# Substitutions in a minibinder against a DUF985 protein

The target was a DUF985 domain-containing protein from the Terrabacteria group.

Target sequence: MTHEHAAPSERPELAATLDLAPHPEGGWFRETWRSGVEFEPPGYGSPRPSATAIYYLLVPGERSRWHRVRSAELWLWHSGGPLELRLGGAGPRPAQEVDVVLLGPDVDRGERPQAIVPARTWQTAEPLGAEPVLVTCIVSPGFDYADFEMPQ

Starting minibinder: SFAQEVRDLFARLLRDANRRQDRYSRLMLEAQKAGDEAQALRHWGRAYEAQGEMLEIYTARAEFEALVRQ

Folding the sequences together gives this model.
Amino acid sequence: MTHEHAAPSERPELAATLDLAPHPEGGWFRETWRSGVEFEPPGYGSPRPSATAIYYLLVPGERSRWHRVRSAELWLWHSGGPLELRLGGAGPRPAQEVDVVLLGPDVDRGERPQAIVPARTWQTAEPLGAEPVLVTCIVSPGFDYADFEMPQ
Amino acid sequence: SFAQEVRDLFARLLRDANRRQDRYSRLMLEAQKAGDEAQALRHWGRAYEAQGEMLEIYTARAEFEALVRQ
């Protein structure tokens, strides 16, 4: 099995400006908000913030490798070129047939500035153009690192 | 001044948390290079906890600055 390694290059300038750190899925991130409203979501086994948000940055040549999280996730495009997001279903592994969402500002060409990844849904993403892509990702109920899963 | 001493404390706490985030981020990346994803995710948990401390310190600093402006 060969996965293309999303090797981090030198910290991109925008990542330095926004104080972003490497993410295990690839790319660069920082948690920017953790809601002070906590609750006990059914089936989670622990209290959670109602939502958490990160900056997430992918430069060309990097990708968000296949992963999933327990909660639903909202992707909000901010800058750069289009980003291709692939959804691989909720089975034990990413499905071979994927749903594709194009994140970006060019609505006339089928891009959308936001997308929702349902709970426990496999996802992967990569920039399509030559510019770094900056997004916000919001997870609700709030993210815990123990929720993060990659395929074996 | 007292206010400056408090600002210096916030700066020190942020620097220390950032150093821990950086250390565990490097350990995560090294574990990934070695093919040990389970260990990489354990290191990432530590890096993420340090990042959470930084977020709390930023919040506390903002509250302090709002109080001194009164």

All structures and outcomes here were computed rather than measured.

1. The starting binder, serving as the template, received p.Leu29Arg, p.Leu41Ile and p.Tyr48His. Its Leu29 had rested on target Pro22, and Leu41 on target Pro24 and Phe148. Tyr48 had packed against target Phe29, Glu31, Phe143 and Tyr145 and hydrogen-bonded to Glu31 and Arg34. The substitutions were expected to weaken the complex greatly and were dropped. No reliable binding pose emerged, but histidine was plausibly too short to replace tyrosine's combined packing and hydrogen bonding.

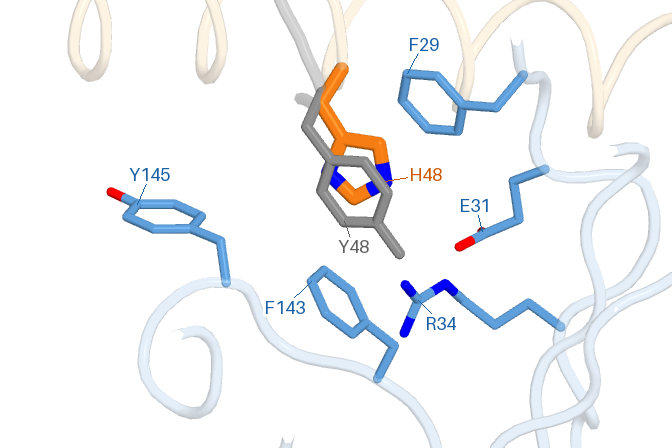
Binder p.Tyr48His (old side chain gray, new orange) with target Phe29, Glu31, Arg34, Phe143 and Tyr145 (blue). Each close-up shows one of several predicted models, with close polar atoms joined by dashes; some don't hold up in repeat predictions, and the text doesn't count them.

2. This design combined p.Met28Tyr, p.Leu29Lys and p.Trp44Tyr. Binder Met28 had covered target Pro22, His23 and Pro24, with Leu29 also on Pro22, while Trp44 had nestled among target His23, Pro24, Phe29, Phe143, Tyr145 and Phe148. The modelled complex was likely far looser than with the template, which was kept. The binder could not be placed confidently. Tyrosine may have underfilled the tryptophan site, and lysine may have suited the nonpolar proline poorly.

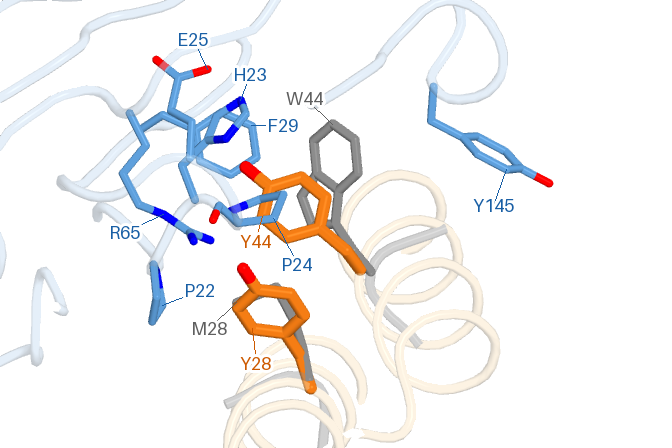
Binder p.Trp44Tyr and p.Met28Tyr, laid onto the template's pose, with target Pro22, His23, Pro24, Phe29 and Tyr145.

3. Next came p.Gln21Ile, p.Gly45Met and p.Tyr58Asn. Binder Gln21 had leaned on target Ala21, while Gly45 and Tyr58 had grazed target Tyr145 and Asp19, respectively. Binding held about steady, per the model, and the template stayed. Met45 packed against Tyr145, Ile21 only brushed Ala21, and Asn58 had no lasting partner. These contacts may have mattered little, or gains and losses may have cancelled.

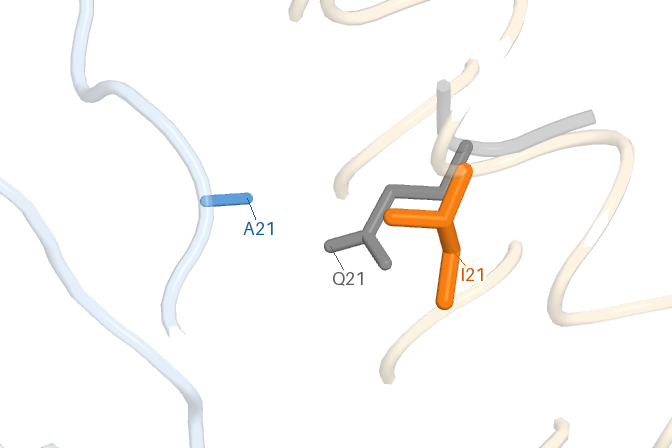
Binder p.Gln21Ile with target Ala21.

4. The substitutions were p.Glu37Gln, p.Gly45Asn and p.Met54Asn. Binder Glu37 had formed a salt bridge with target Arg65, while Gly45 had skimmed target Tyr145 and Met54 target Asp19. In silico, affinity declined, and the design was set aside. Asn45 lay against Tyr145, but Gln37 merely grazed target Met150. Binder Met28 also lost target His23, and Tyr48 lost target Arg34 and Tyr145. Removing the charge that paired with Arg65 probably contributed.

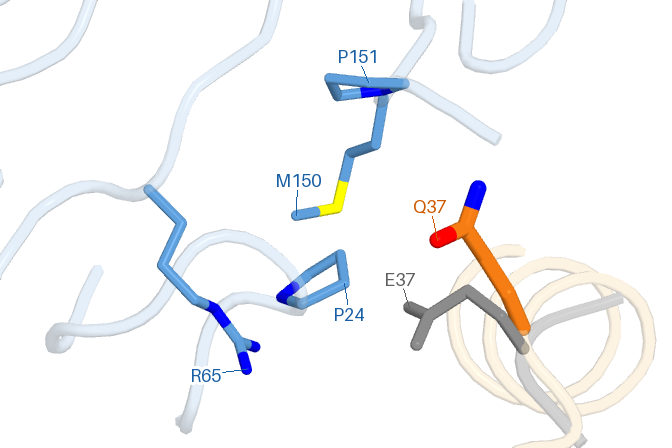
Binder p.Glu37Gln with target Pro24, Arg65 and Met150.

5. This design carried p.Asn18Lys, p.Leu29Trp and p.Leu41Tyr. Binder Asn18 had just reached target Asp19, Leu29 had sat on target Pro22, and Leu41 on target Pro24 and Phe148. The set was expected to weaken the complex greatly and was discarded. Lys18 formed a salt bridge with Asp19 but approached the target's like-charged Arg11. Trp29 left Pro22 and brushed target Pro8, while Tyr41 kept only Phe148. The large rings apparently fitted the prolines less well than leucine had.

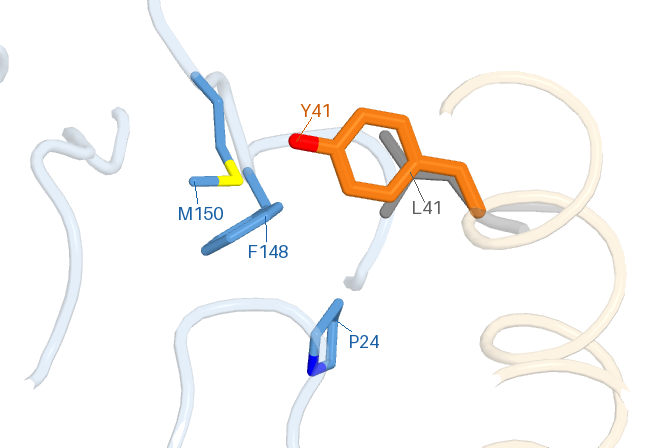
Binder p.Leu41Tyr with target Pro24, Phe148 and Met150.

6. The template received p.Leu29Phe, p.Gly45Val and p.Tyr48Trp. Its Leu29 had covered target Pro22, Gly45 had bordered target Tyr145, and Tyr48 had spanned the target's aromatic patch, Glu31 and Arg34. The predicted complex was likely much looser, so the template stood. Without a dependable pose, the cause was uncertain. Every replacement added bulk, and tryptophan lacked the hydroxyl that probably suited the polar edge of this site.

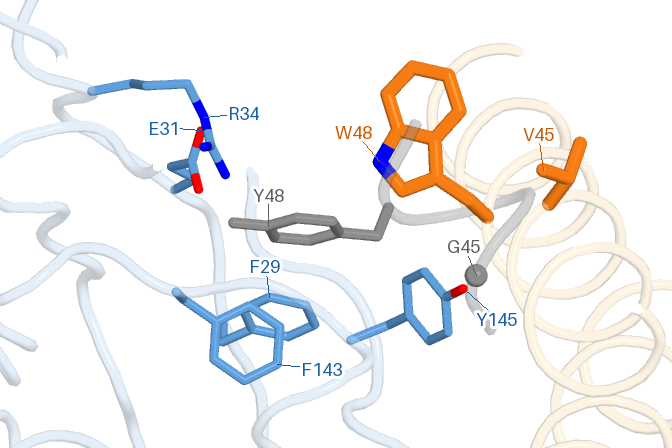
Binder p.Tyr48Trp and p.Gly45Val with target Phe29, Glu31, Arg34, Phe143 and Tyr145.

7. Next came p.Asn18Gly, p.Glu49Lys and p.Tyr58Arg. Binder Asn18 and Tyr58 had lightly touched target Asp19, as Glu49 had target Tyr145. Binding rose, per the model, and this design became the template. Arg58 formed a salt bridge with Asp19, despite lying near the target's positive Arg30, whereas Gly18 and Lys49 made no persistent contact. The new charge pair was the likeliest explanation, although this design did not isolate it.

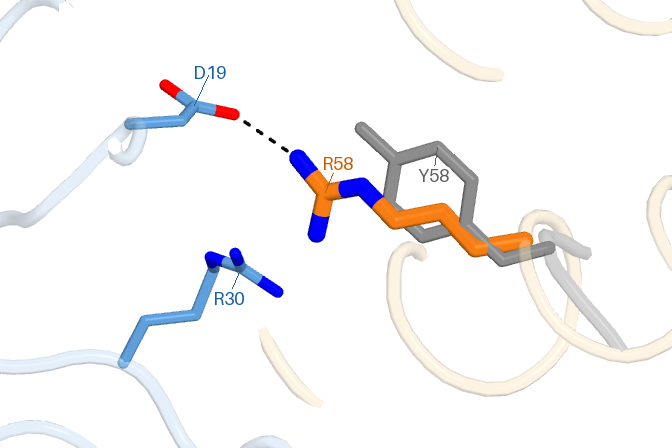
Binder p.Tyr58Arg with target Asp19 and Arg30.

8. The substitutions p.Glu5Leu, p.Asp16Ser and p.Lys49Asp replaced binder residues that had no regular contact with the target. In silico, affinity was on par with the template, which was retained. Asp49 grazed target Tyr145, and the others stayed out of the interface. Tolerance of this charge reversal suggested that Lys49 had contributed little to the preceding gain.

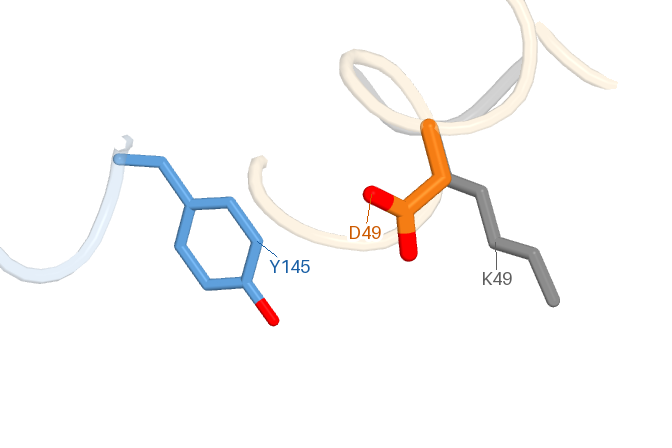
Binder p.Lys49Asp with target Tyr145.

9. This design altered the first helix with p.Arg15Tyr, p.Gln21Lys and p.Arg26Pro. Of the old residues, only Gln21 had engaged the target, at Ala21. The substitutions were expected to weaken the complex and were not kept. Lys21 paired with target Asp19 but came close to target Arg11, while Tyr15 and Pro26 found no partner. Charge repulsion may have hurt, as may proline, which cannot donate the backbone hydrogen bond that a helix relies on.

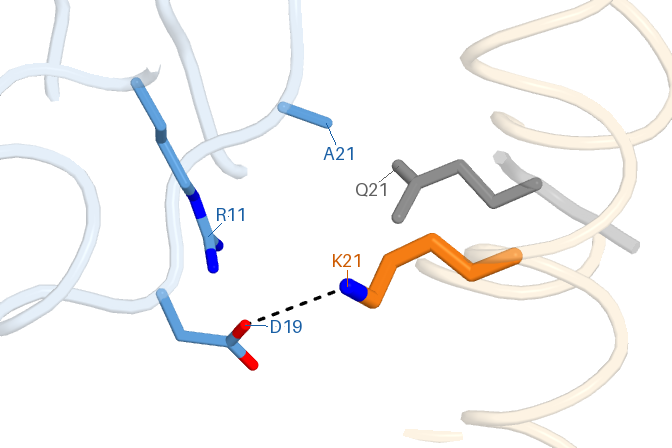
Binder p.Gln21Lys with target Arg11, Asp19 and Ala21.

10. The template received p.Asp22Ser, p.Arg26Gln and p.Leu55Val. Its Leu55 had lain across target Glu31, Thr32 and Trp33, while the other two had no stable contacts. The modelled complex was likely looser, and the template stayed. Val55 scarcely reached Glu31, Ser22 and Gln26 remained unengaged, and binder Gln21 lost target Ala21. Valine, shorter and less suited to helices than leucine, probably could not cover this target strand.

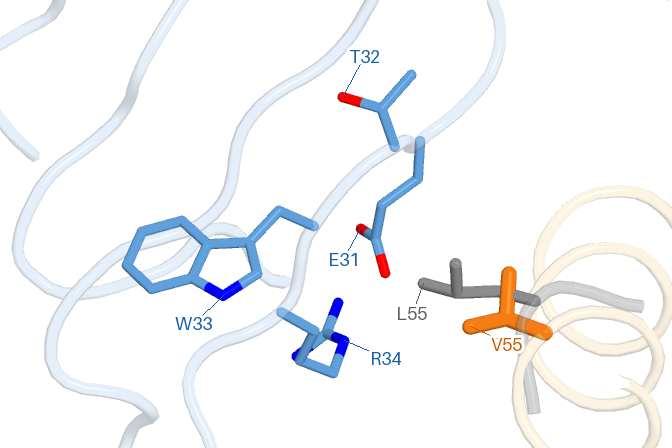
Binder p.Leu55Val with target Glu31, Thr32, Trp33 and Arg34.

11. Next came p.Gly18Leu, p.Arg23His and p.Gln51Arg. Among these binder positions, only Gln51 had held the target, packing against its Phe29 and Arg30 and hydrogen-bonding to its Glu31 backbone. Binding dropped sharply, per the model, and the design was discarded. Leu18 and His23 of the binder made no lasting contact. Arg51 reached target Asp19 but lost the backbone bond and lay against the like-charged Arg30. Binder Tyr48 stopped packing against target Phe29 and Glu31, and Gln21 left target Ala21. The long, charged arginine seemingly disturbed the centre of the interface.

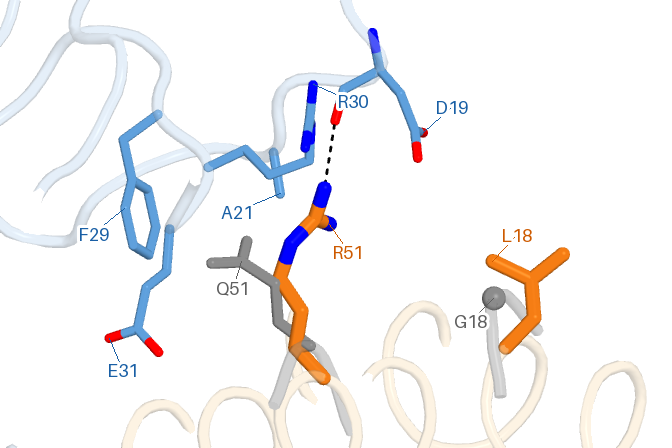
Binder p.Gln51Arg and p.Gly18Leu with target Asp19, Ala21, Phe29, Arg30 and Glu31.

12. This design combined p.Phe10Leu, p.Arg58Tyr and p.Thr59Asn. Binder Arg58 had formed the salt bridge with target Asp19, while Phe10 and Thr59 had lain outside the interface. In silico, affinity declined relative to the template, which was kept. Tyr58 hydrogen-bonded to Asp19 and rested on target Arg30, and the other two gained no contacts. The result supported a role for the salt bridge, though Leu10 or Asn59 might have unsettled the binder's fold.

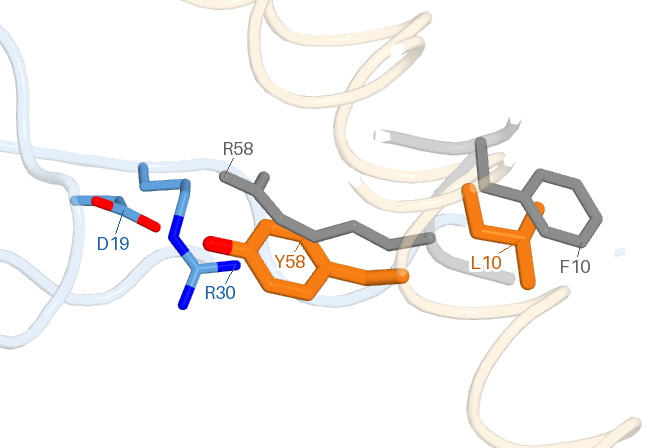
Binder p.Arg58Tyr and p.Phe10Leu with target Asp19 and Arg30.

13. The substitutions were p.Ser25Val, p.Tyr48Arg and p.Met54Tyr. Binder Ser25 had sat against target Pro22, Tyr48 had joined the target's aromatic patch and bonded to its Glu31 and Arg34, and Met54 had skimmed target Asp19. The set was expected to weaken the complex greatly and was dropped. No trustworthy pose was available to explain this. However, every design replacing Tyr48 had fared similarly, suggesting that its combination of ring and hydroxyl was hard to imitate.

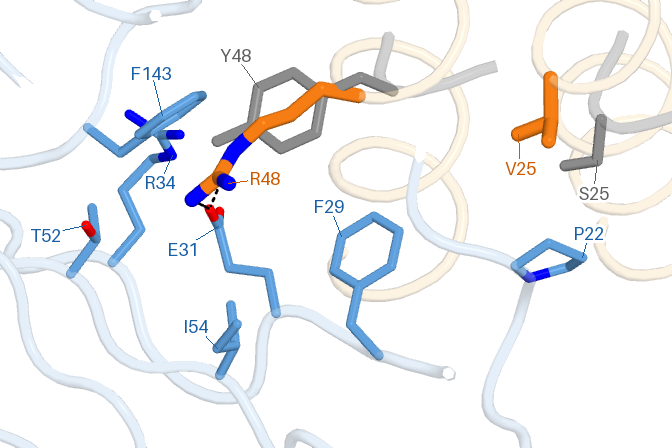
Binder p.Tyr48Arg and p.Ser25Val with target Pro22, Phe29, Glu31, Arg34 and Phe143.

14. The second helix received p.Gly45Arg, p.Ala50Pro and p.Ile57Val. Binder Gly45 had grazed target Tyr145, and the others had no consistent partner. The predicted complex was likely no different from the template's, and the template remained. Arg45 packed against Tyr145, while Pro50 and Val57 stayed unengaged. Binder Trp44 and Tyr48 lost target Phe29, and Gln21 lost target Ala21. New packing may have offset these losses, but the contacts did not explain why a mid-helix proline was tolerated.

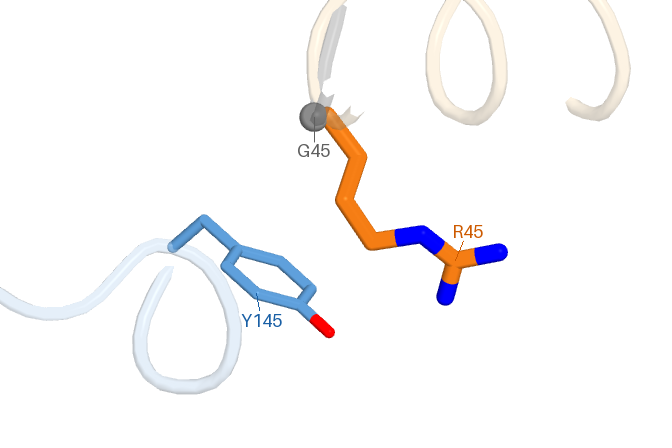
Binder p.Gly45Arg with target Tyr145.

15. Next came p.Ser25Thr, p.Trp44Phe and p.Arg58Tyr. Binder Ser25 had touched target Pro22, Trp44 had filled the target's aromatic site, and Arg58 had paired with target Asp19. Binding dropped, per the model, so the template stood. Thr25 kept Pro22, and Phe44 kept its predecessor's partners except target Phe148, but Tyr58 made no firm contact. The salt bridge from binder Glu37 to target Arg65 vanished, as did the packing of Gln21 on target Ala21 and Tyr48 on target Tyr145. Both the smaller ring and the lost charge may have contributed.

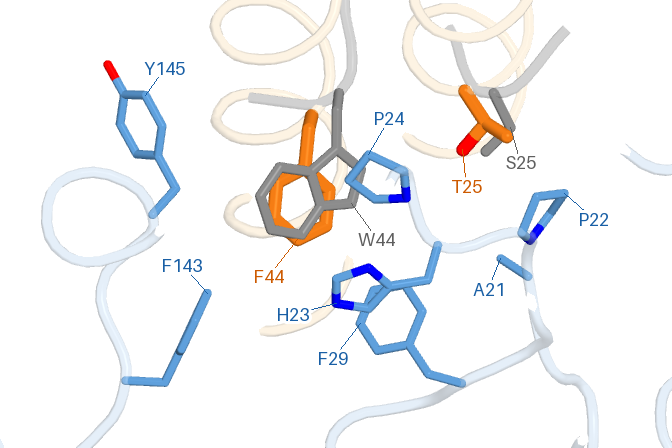
Binder p.Trp44Phe and p.Ser25Thr with target Pro22, His23, Pro24, Phe29, Phe143 and Tyr145.

16. This design carried p.Leu41Val, p.Gly45Trp and p.Leu55His. Binder Leu41 had contacted target Pro24 and Phe148, Gly45 had bordered target Tyr145, and Leu55 had covered target Glu31 through Trp33. In silico, affinity declined, and the design was set aside. Trp45 packed against target Phe143 and Tyr145, but Val41 only brushed Tyr145 and Phe148, and His55 disengaged. Binder Tyr48 lost its bond to target Arg34, and Gln51 left target Phe29. Added aromatic packing apparently could not make up for the leucines.

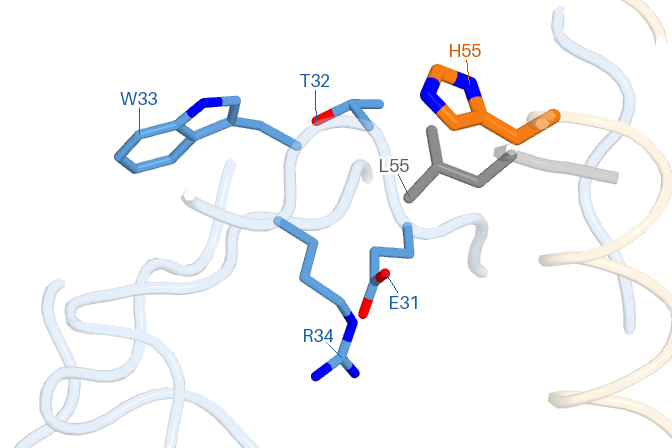
Binder p.Leu55His with target Glu31, Thr32, Trp33 and Arg34.

17. The template received p.Gln51Asn, p.Ala62Glu and p.Leu67Arg. Its Gln51 had contacted target Phe29, Arg30 and the Glu31 backbone, while Ala62 and Leu67 had lain outside the interface. The substitutions were expected to strengthen the complex and were carried forward. Asn51 kept Phe29 and the backbone hydrogen bond but released Arg30, and binder Tyr48 stopped packing against Glu31 while still bonding to it. Glu62 and Arg67 found no partners. The contacts did not explain the gain, which might have reflected a better fit of the shorter amide or effects within the binder.

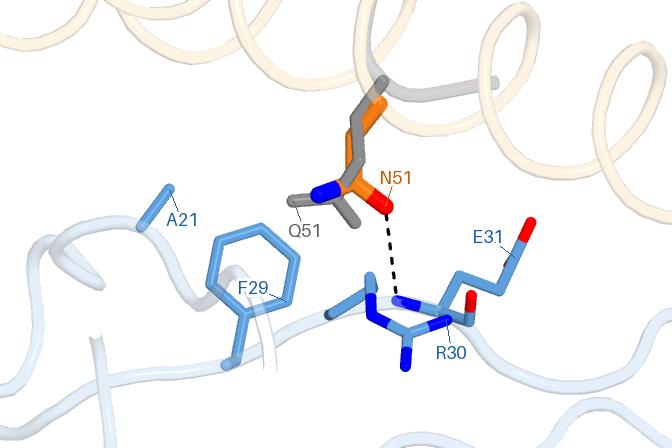
Binder p.Gln51Asn with target Ala21, Phe29, Arg30 and Glu31.

Design 17 was the best overall and was predicted to bind better than the starting binder. It carried p.Asn18Gly, p.Glu49Lys, p.Gln51Asn, p.Tyr58Arg, p.Ala62Glu and p.Leu67Arg.

Final sequence: SFAQEVRDLFARLLRDAGRRQDRYSRLMLEAQKAGDEAQALRHWGRAYKANGEMLEIRTAREEFEARVRQ

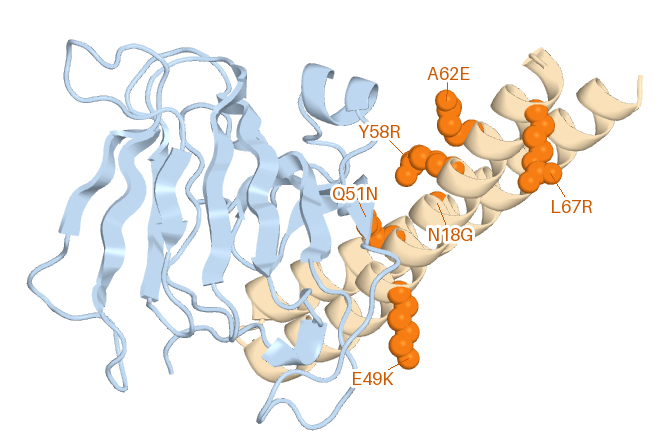
The final complex, with the target pale blue, the binder pale orange and side chains that differ from the start as orange spheres.

Because substitutions always came in groups, the preferences at single positions remained inferences. The predictions favored an aromatic centre on the binder: Trp44 against target His23, Pro24, Phe29, Phe143, Tyr145 and Phe148, with Tyr48 sharing that patch and hydrogen-bonding to target Glu31 and Arg34. Around it, they favored Ser25, Met28, Leu29 and Leu41 over the target's Pro22 to Pro24 stretch, and Leu55 along target Glu31 to Trp33. Binder Gln32, never varied, bonded to the target's Pro24 backbone.

Among polar contacts, the predictions favored an acid at binder position 37 for target Arg65, a neutral amide at 51 for the target's Glu31 backbone, and arginine at 58 for target Asp19. Binder position 49 accepted either charge, and 45 accepted methionine or arginine without evident benefit. The predictions disfavored designs that replaced Trp44 or Tyr48, or swapped the interface leucines for branched valine or isoleucine, aromatic rings or charged residues. They also disfavored those reaching Asp19 from binder positions 18, 21 or 51, so a new salt bridge alone did not ensure a gain.